Scientist: The target is Mobilization protein from Pseudomonadales, possibly one domain of it: MVSYPIYVKRNTYRGRDARKQAKASSENRDASILEDTVNRLLKQQTQPIKTYLWSEISRESGLDFEIVKRLGYSIDCGSNGFTATRPGLSQDEFDRAMRGEEV

The starting antibody Fv is: VH: EVQLVQSGAEVKKPGSSVKVSCKASGYYFALYYMHWVRQAPGQGLEWIGEIYPFDLLTKYNQKFKDRATLTVDKSTSTAYMELSSLRSEDTAVYYCARYPYGSRRGSRHVWGQGTLVTVSS VL: DIQMTQSPSSVSASVGDRVTITCKASQSVYDFLAWYQQKPGKSPKLLIYKADNLQSGVPSRFSDSGSGTDFTLTISSLQPEDFATYFCQQEFYDPFTFGGGTKVEIK

Colleague: All structures and binding outcomes here are computed predictions, not measurements.

Scientist: Numbering each chain sequentially, what does heavy Y101->H + light Y30->H do?

Colleague: It ranks about the same, so the starting design remains our template. Heavy Y101 in CDR-H3 rests against target C77 and G78, whereas histidine only grazes target D76 and C77. At light 30, either ring lies against target R70.

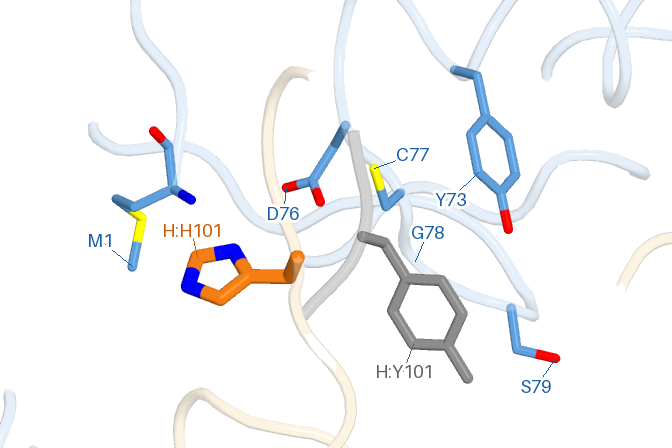
Heavy Y101->H, with the old side chain gray, the new one orange and target residues, including D76, C77 and G78, blue. In every panel, a dashed line is a polar contact in that particular model; a bond that most other predictions lack is treated as absent in the text.

Scientist: What about heavy Y52->T + heavy G102->M?

Colleague: This variant ranks worse. Heavy Y52 in CDR-H2 hydrogen-bonds to target T83, which threonine seems too short to reach. Methionine at heavy 102 touches target D76 but lacks glycine's backbone hydrogen bond to it. Either loss could matter.

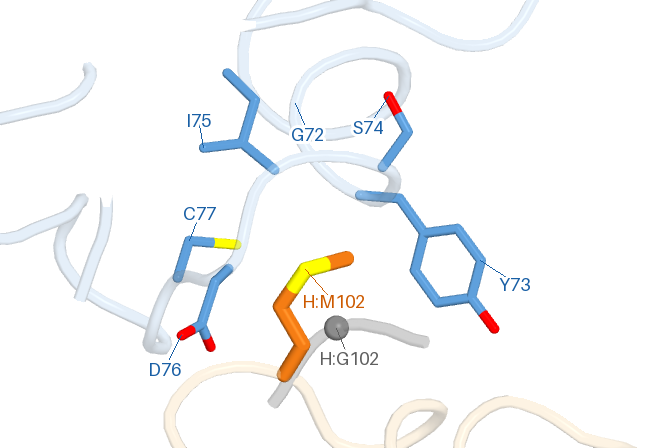
Heavy G102->M beside target Y73, I75 and D76.

Scientist: And heavy S103->F + heavy R105->H?

Colleague: The ranking hardly moves. Both CDR-H3 positions are peripheral in this pose: heavy 103 only brushes target Y73 with either side chain, and heavy 105 has no lasting contact before or after.

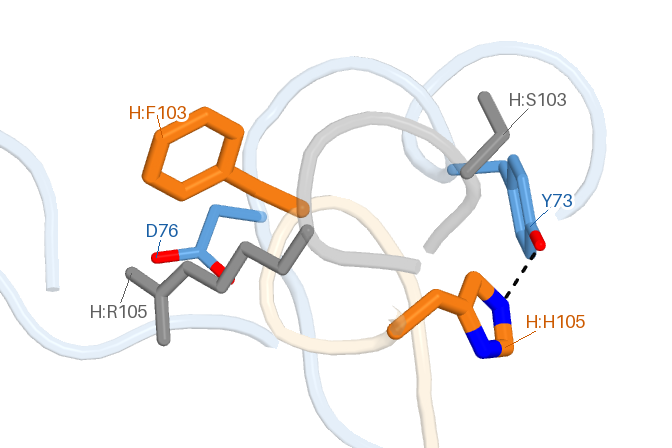
Heavy S103->F + heavy R105->H near target Y73 and D76, with the old binder overlaid on the new pose.

Scientist: How does heavy Y33->D + light D31->E fare?

Colleague: It ranks far better and becomes the template. Heavy Y33 in CDR-H1 lies against target G78 and N80; aspartate instead hydrogen-bonds to the backbone and side chain of target S79. A small carboxylate plausibly suits this loop's hydrogen-bond donors. Heavy Y101 also gains contact with target K69 and S79. Light 31 goes from no stable contact to skimming target R70, so the heavy mutation looks more influential, though the pair doesn't isolate it.

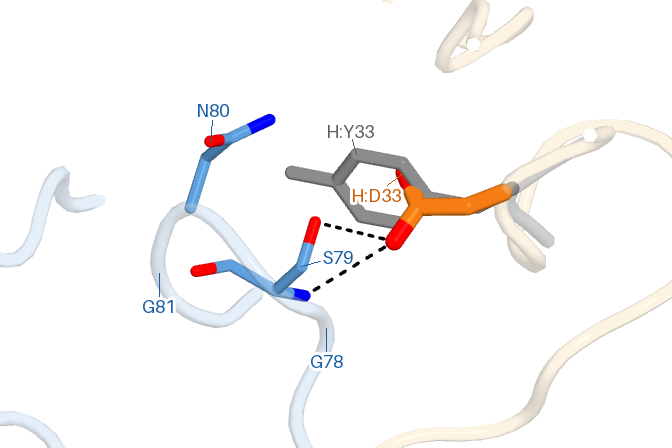
Heavy Y33->D at target G78, S79 and N80.

Scientist: On that template, what comes of heavy Y101->H + light Y93->D?

Colleague: That ranks far worse. Heavy Y101 now spans target K69, Y73 and C77 through S79, while histidine meets only target G78 and F82. Heavy S103 also loses its backbone hydrogen bonds to target Y73 and I75. Light 93 trades a faint touch on target E66 for faint ones on F65 and K69.

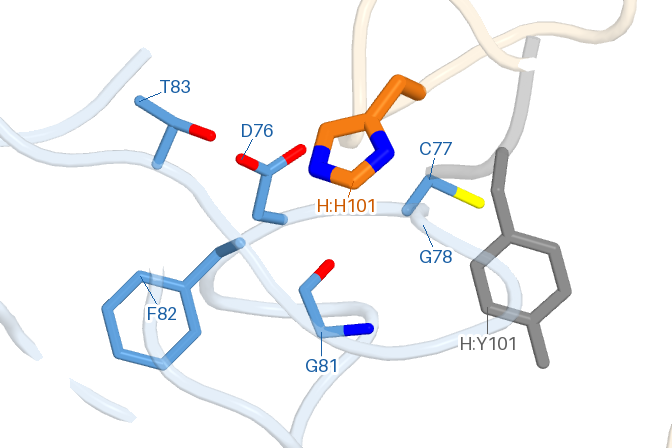
Heavy Y101->H near target G78 and F82, with the old binder superimposed on the new pose.

Scientist: Suppose the pair is heavy F54->S + heavy Y101->H?

Colleague: It too ranks far worse. Heavy F54 makes hydrophobic contact with target I49 and M98, whereas small, polar serine just grazes target T51. Histidine at heavy 101 reaches only target C77 and F82, the binder shifts, and heavy S103 loses its backbone bonds. Both mutations may contribute.

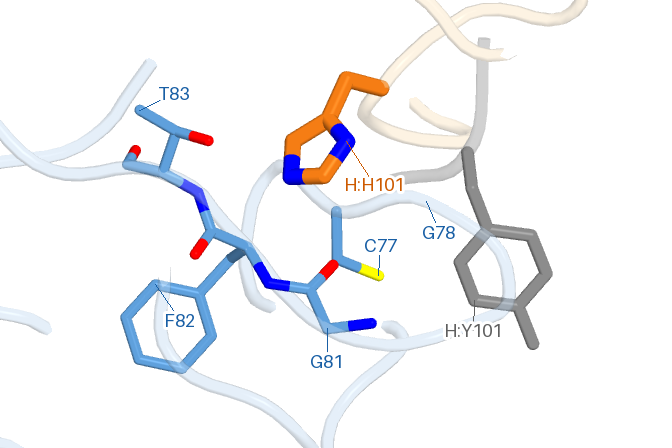
Heavy Y101->H by target C77 and F82, with the old binder placed on the new pose.

Scientist: What happens with heavy G102->I + light F32->Y?

Colleague: The result ranks far worse than the template. Light F32 in CDR-L1 sits against target R70 and Y73; tyrosine exchanges that for a hydrogen bond to the target K69 backbone. Isoleucine at heavy 102 presses on target Y73, which glycine only brushes, and heavy Y101 loses target K69, Y73 and S79. Added bulk may be crowding this area.

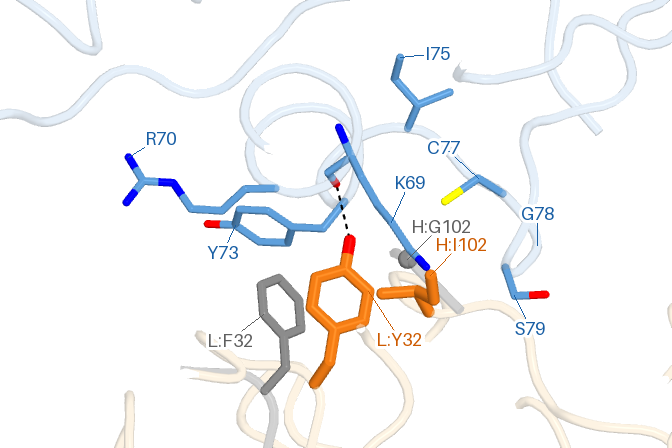
Light F32->Y + heavy G102->I around target K69, R70 and Y73.

Scientist: Where does heavy Y52->Q + light Y93->N land?

Colleague: It ranks worse. Glutamine keeps the hydrogen bond to target T83, and light 93 stays marginal, brushing target K69 instead of E66. The cost may be indirect: heavy S103 and R104 lose bonds to the target backbone at I75 and C77, and light Y30 leaves target R70.

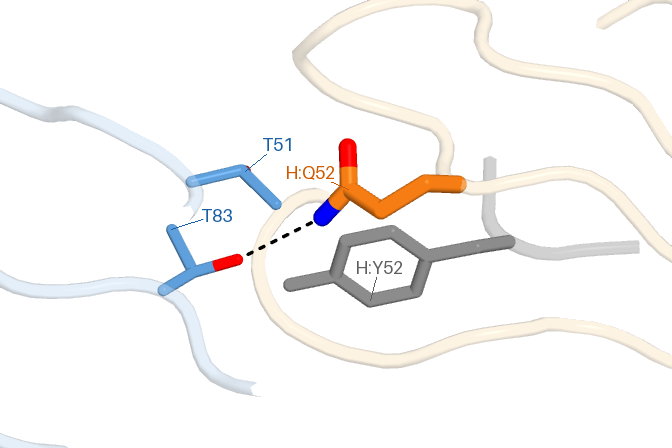
Heavy Y52->Q next to target T51 and T83.

Scientist: And heavy D33->N + light Y30->W?

Colleague: This one ranks worse as well. Tryptophan preserves light 30's contact with target R70. Asparagine at heavy 33 still bonds to the side chain of target S79, but not its backbone. Swapping an acceptor oxygen for an amide donor, and losing the charge, may suit that loop less well.

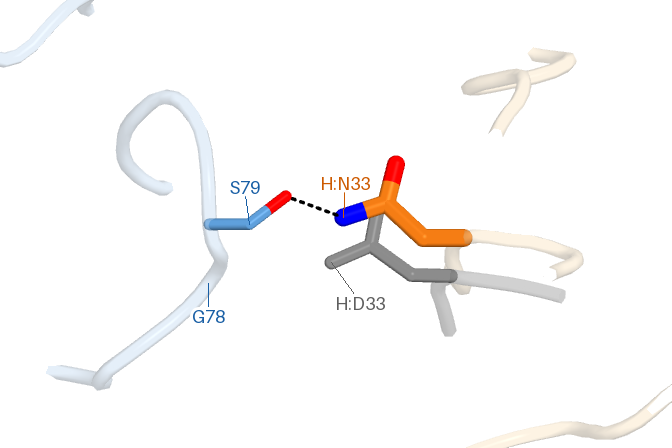
Heavy D33->N facing target G78 and S79.

Scientist: How about heavy Y28->F + heavy D33->S?

Colleague: Against the template, it ranks worse. Either ring at heavy 28 lies on target F94. Serine at heavy 33, shorter than aspartate and uncharged, loses the bonds to target S79, which seems the likelier cause.

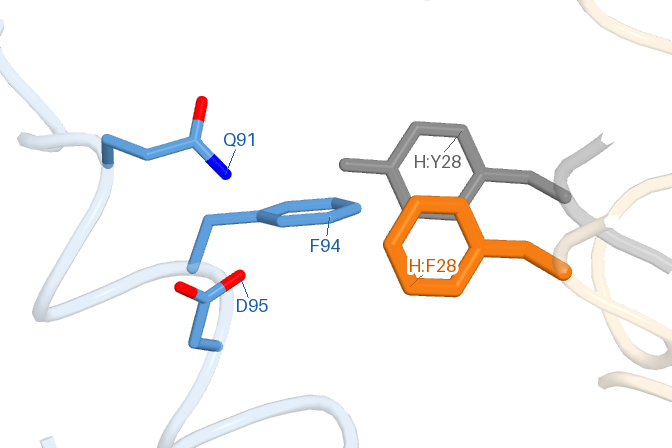
Heavy Y28->F alongside target F94 and D95.

Scientist: What is the effect of heavy Y101->F + heavy R104->S?

Colleague: The rank is essentially unchanged, and the template stays. Phenylalanine retains tyrosine's contacts except target Y73, suggesting the hydroxyl is dispensable. Serine gives up heavy R104's salt bridge to target D76 and its bond to the target C77 backbone, while heavy D33 holds target S79 by the backbone alone. The contacts don't explain why these losses are tolerated.

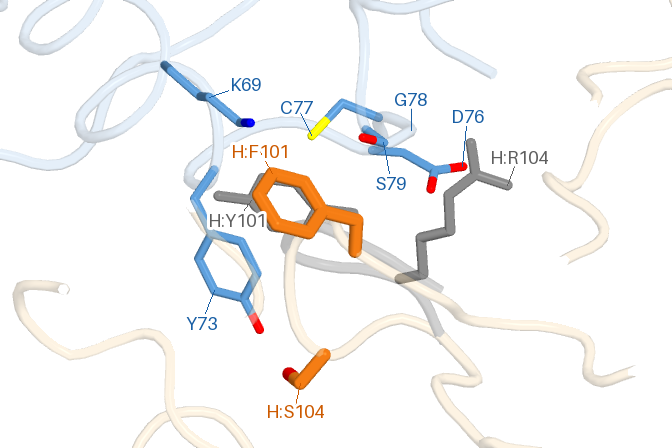
Heavy Y101->F + heavy R104->S among target K69, Y73, D76 and C77.

Scientist: And if it is heavy D33->S + heavy Y101->F?

Colleague: Then it ranks worse. Serine again lets go of target S79, the binder moves, and phenylalanine keeps only target G78 from tyrosine's broad patch. Since the previous variant tolerates phenylalanine, suspicion falls on losing the aspartate.

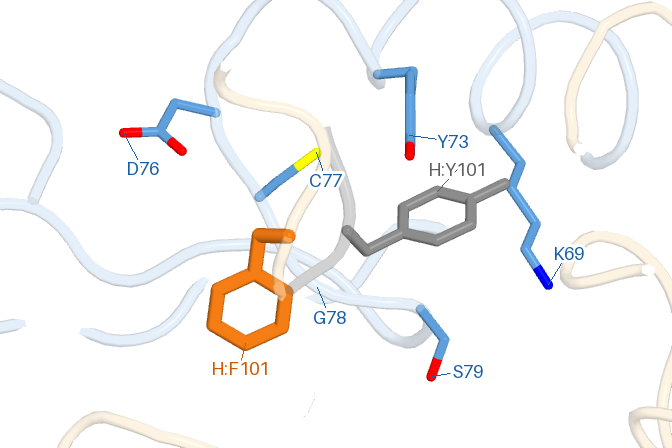
Heavy Y101->F with target Y73, G78 and S79.

Scientist: What does heavy E50->N + heavy Y101->Q give?

Colleague: It ranks about level, so neither mutation is kept. Asparagine at heavy 50 maintains glutamate's hydrogen bond to target S79. Glutamine at heavy 101 retains only target C77, while heavy D55 gains a bond to target T51. That may compensate, but in any case a ring at heavy 101 doesn't appear essential.

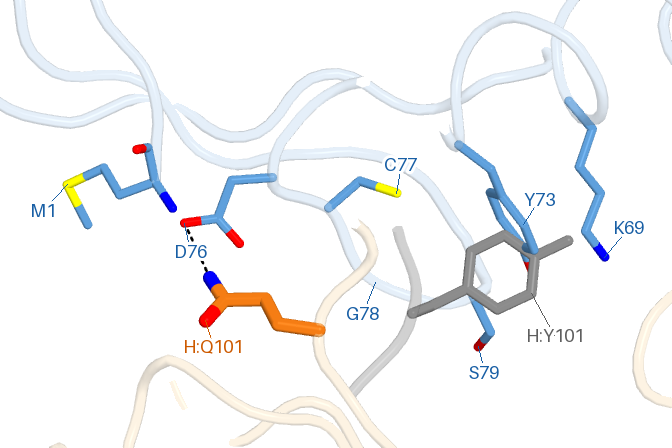
Heavy Y101->Q near target Y73, C77 and G78.

Scientist: How does heavy Y101->T + light F92->Y compare?

Colleague: The pair ranks far worse. Light F92 in CDR-L3 lies along target E66, K69 and R70; tyrosine adds a hydrogen bond to E66 and keeps the backbone bond to K69, but no longer nestles against K69 or R70. Threonine at heavy 101 scarcely reaches target C77 and G78, perhaps being too short where glutamine suffices.

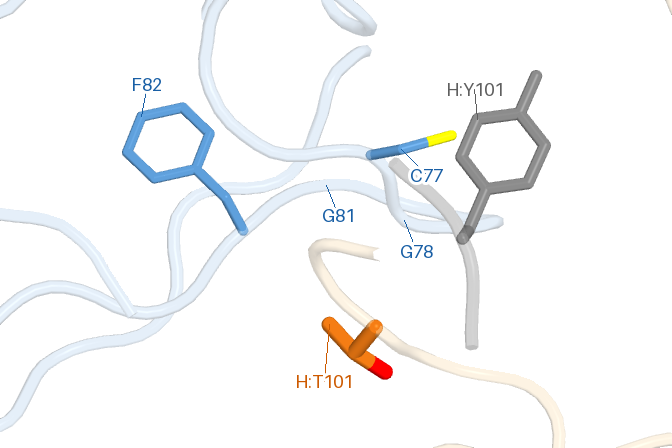
Heavy Y101->T beside target C77 and G78, with the old binder overlaid on the new pose.

Scientist: What about heavy Y28->I + heavy T58->I?

Colleague: It ranks better and becomes the template. Heavy 28 gives up resting on target F94 for a slight touch on target M98, and heavy 58 has no persistent contact either way. Heavy D55 gains a hydrogen bond to target T51, but that also appears in variants that don't improve, so the contacts leave this gain unexplained.

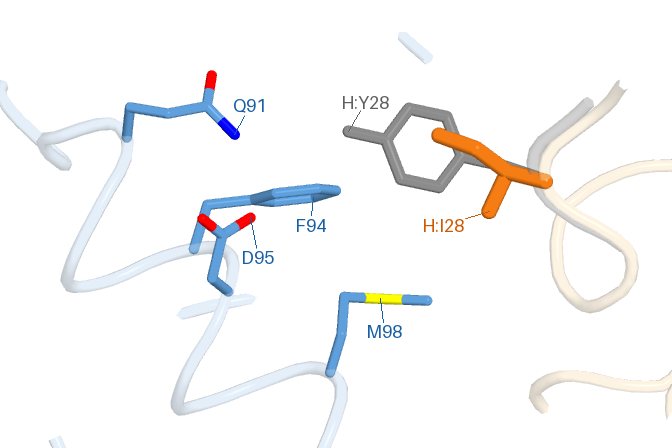
Heavy Y28->I near target F94, D95 and M98.

Scientist: Which design is best overall?

Colleague: That one, carrying heavy Y28->I + heavy Y33->D + heavy T58->I + light D31->E. It ranks far better than the start, with a confidently predicted interface: VH: EVQLVQSGAEVKKPGSSVKVSCKASGYIFALYDMHWVRQAPGQGLEWIGEIYPFDLLIKYNQKFKDRATLTVDKSTSTAYMELSSLRSEDTAVYYCARYPYGSRRGSRHVWGQGTLVTVSS VL: DIQMTQSPSSVSASVGDRVTITCKASQSVYEFLAWYQQKPGKSPKLLIYKADNLQSGVPSRFSDSGSGTDFTLTISSLQPEDFATYFCQQEFYDPFTFGGGTKVEIK

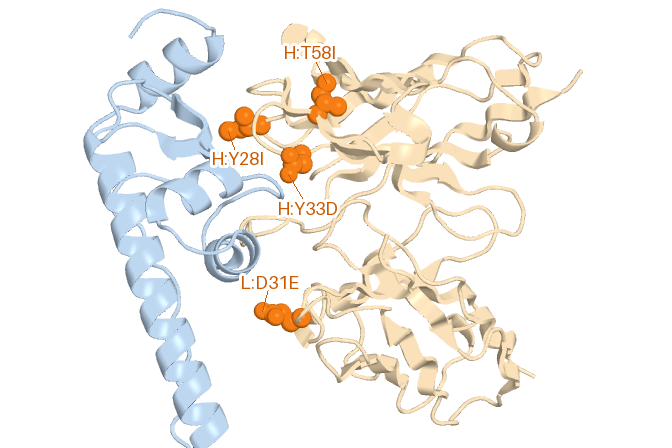
The whole final complex, with the target pale blue, the binder pale orange and side chains that differ from the start as orange spheres.

Scientist: So what does this target want from a binder?

Colleague: The predictions favor aspartate at heavy 33, hydrogen-bonding to target S79, especially its backbone. Polar groups at heavy E50, Y52, D55 and K59 engage target S79, T83, T51 and N80, respectively. Hydrophobic heavy L31 and F54 cover target M1, I49 and M98, while aromatic light Y30, F32, F92 and Y93 line the target helix from E66 to Y73. Heavy Y101 bridges that helix and the adjoining loop, with phenylalanine or glutamine tolerated in some pairings.

Because the mutations come in pairs, individual blame is uncertain. Still, the predictions favor keeping heavy G102 small and the rings at heavy 52 and 54. They lean against asparagine or serine at heavy 33, histidine or threonine at heavy 101 once heavy D33 is present, and added hydroxyls on light F32 or F92.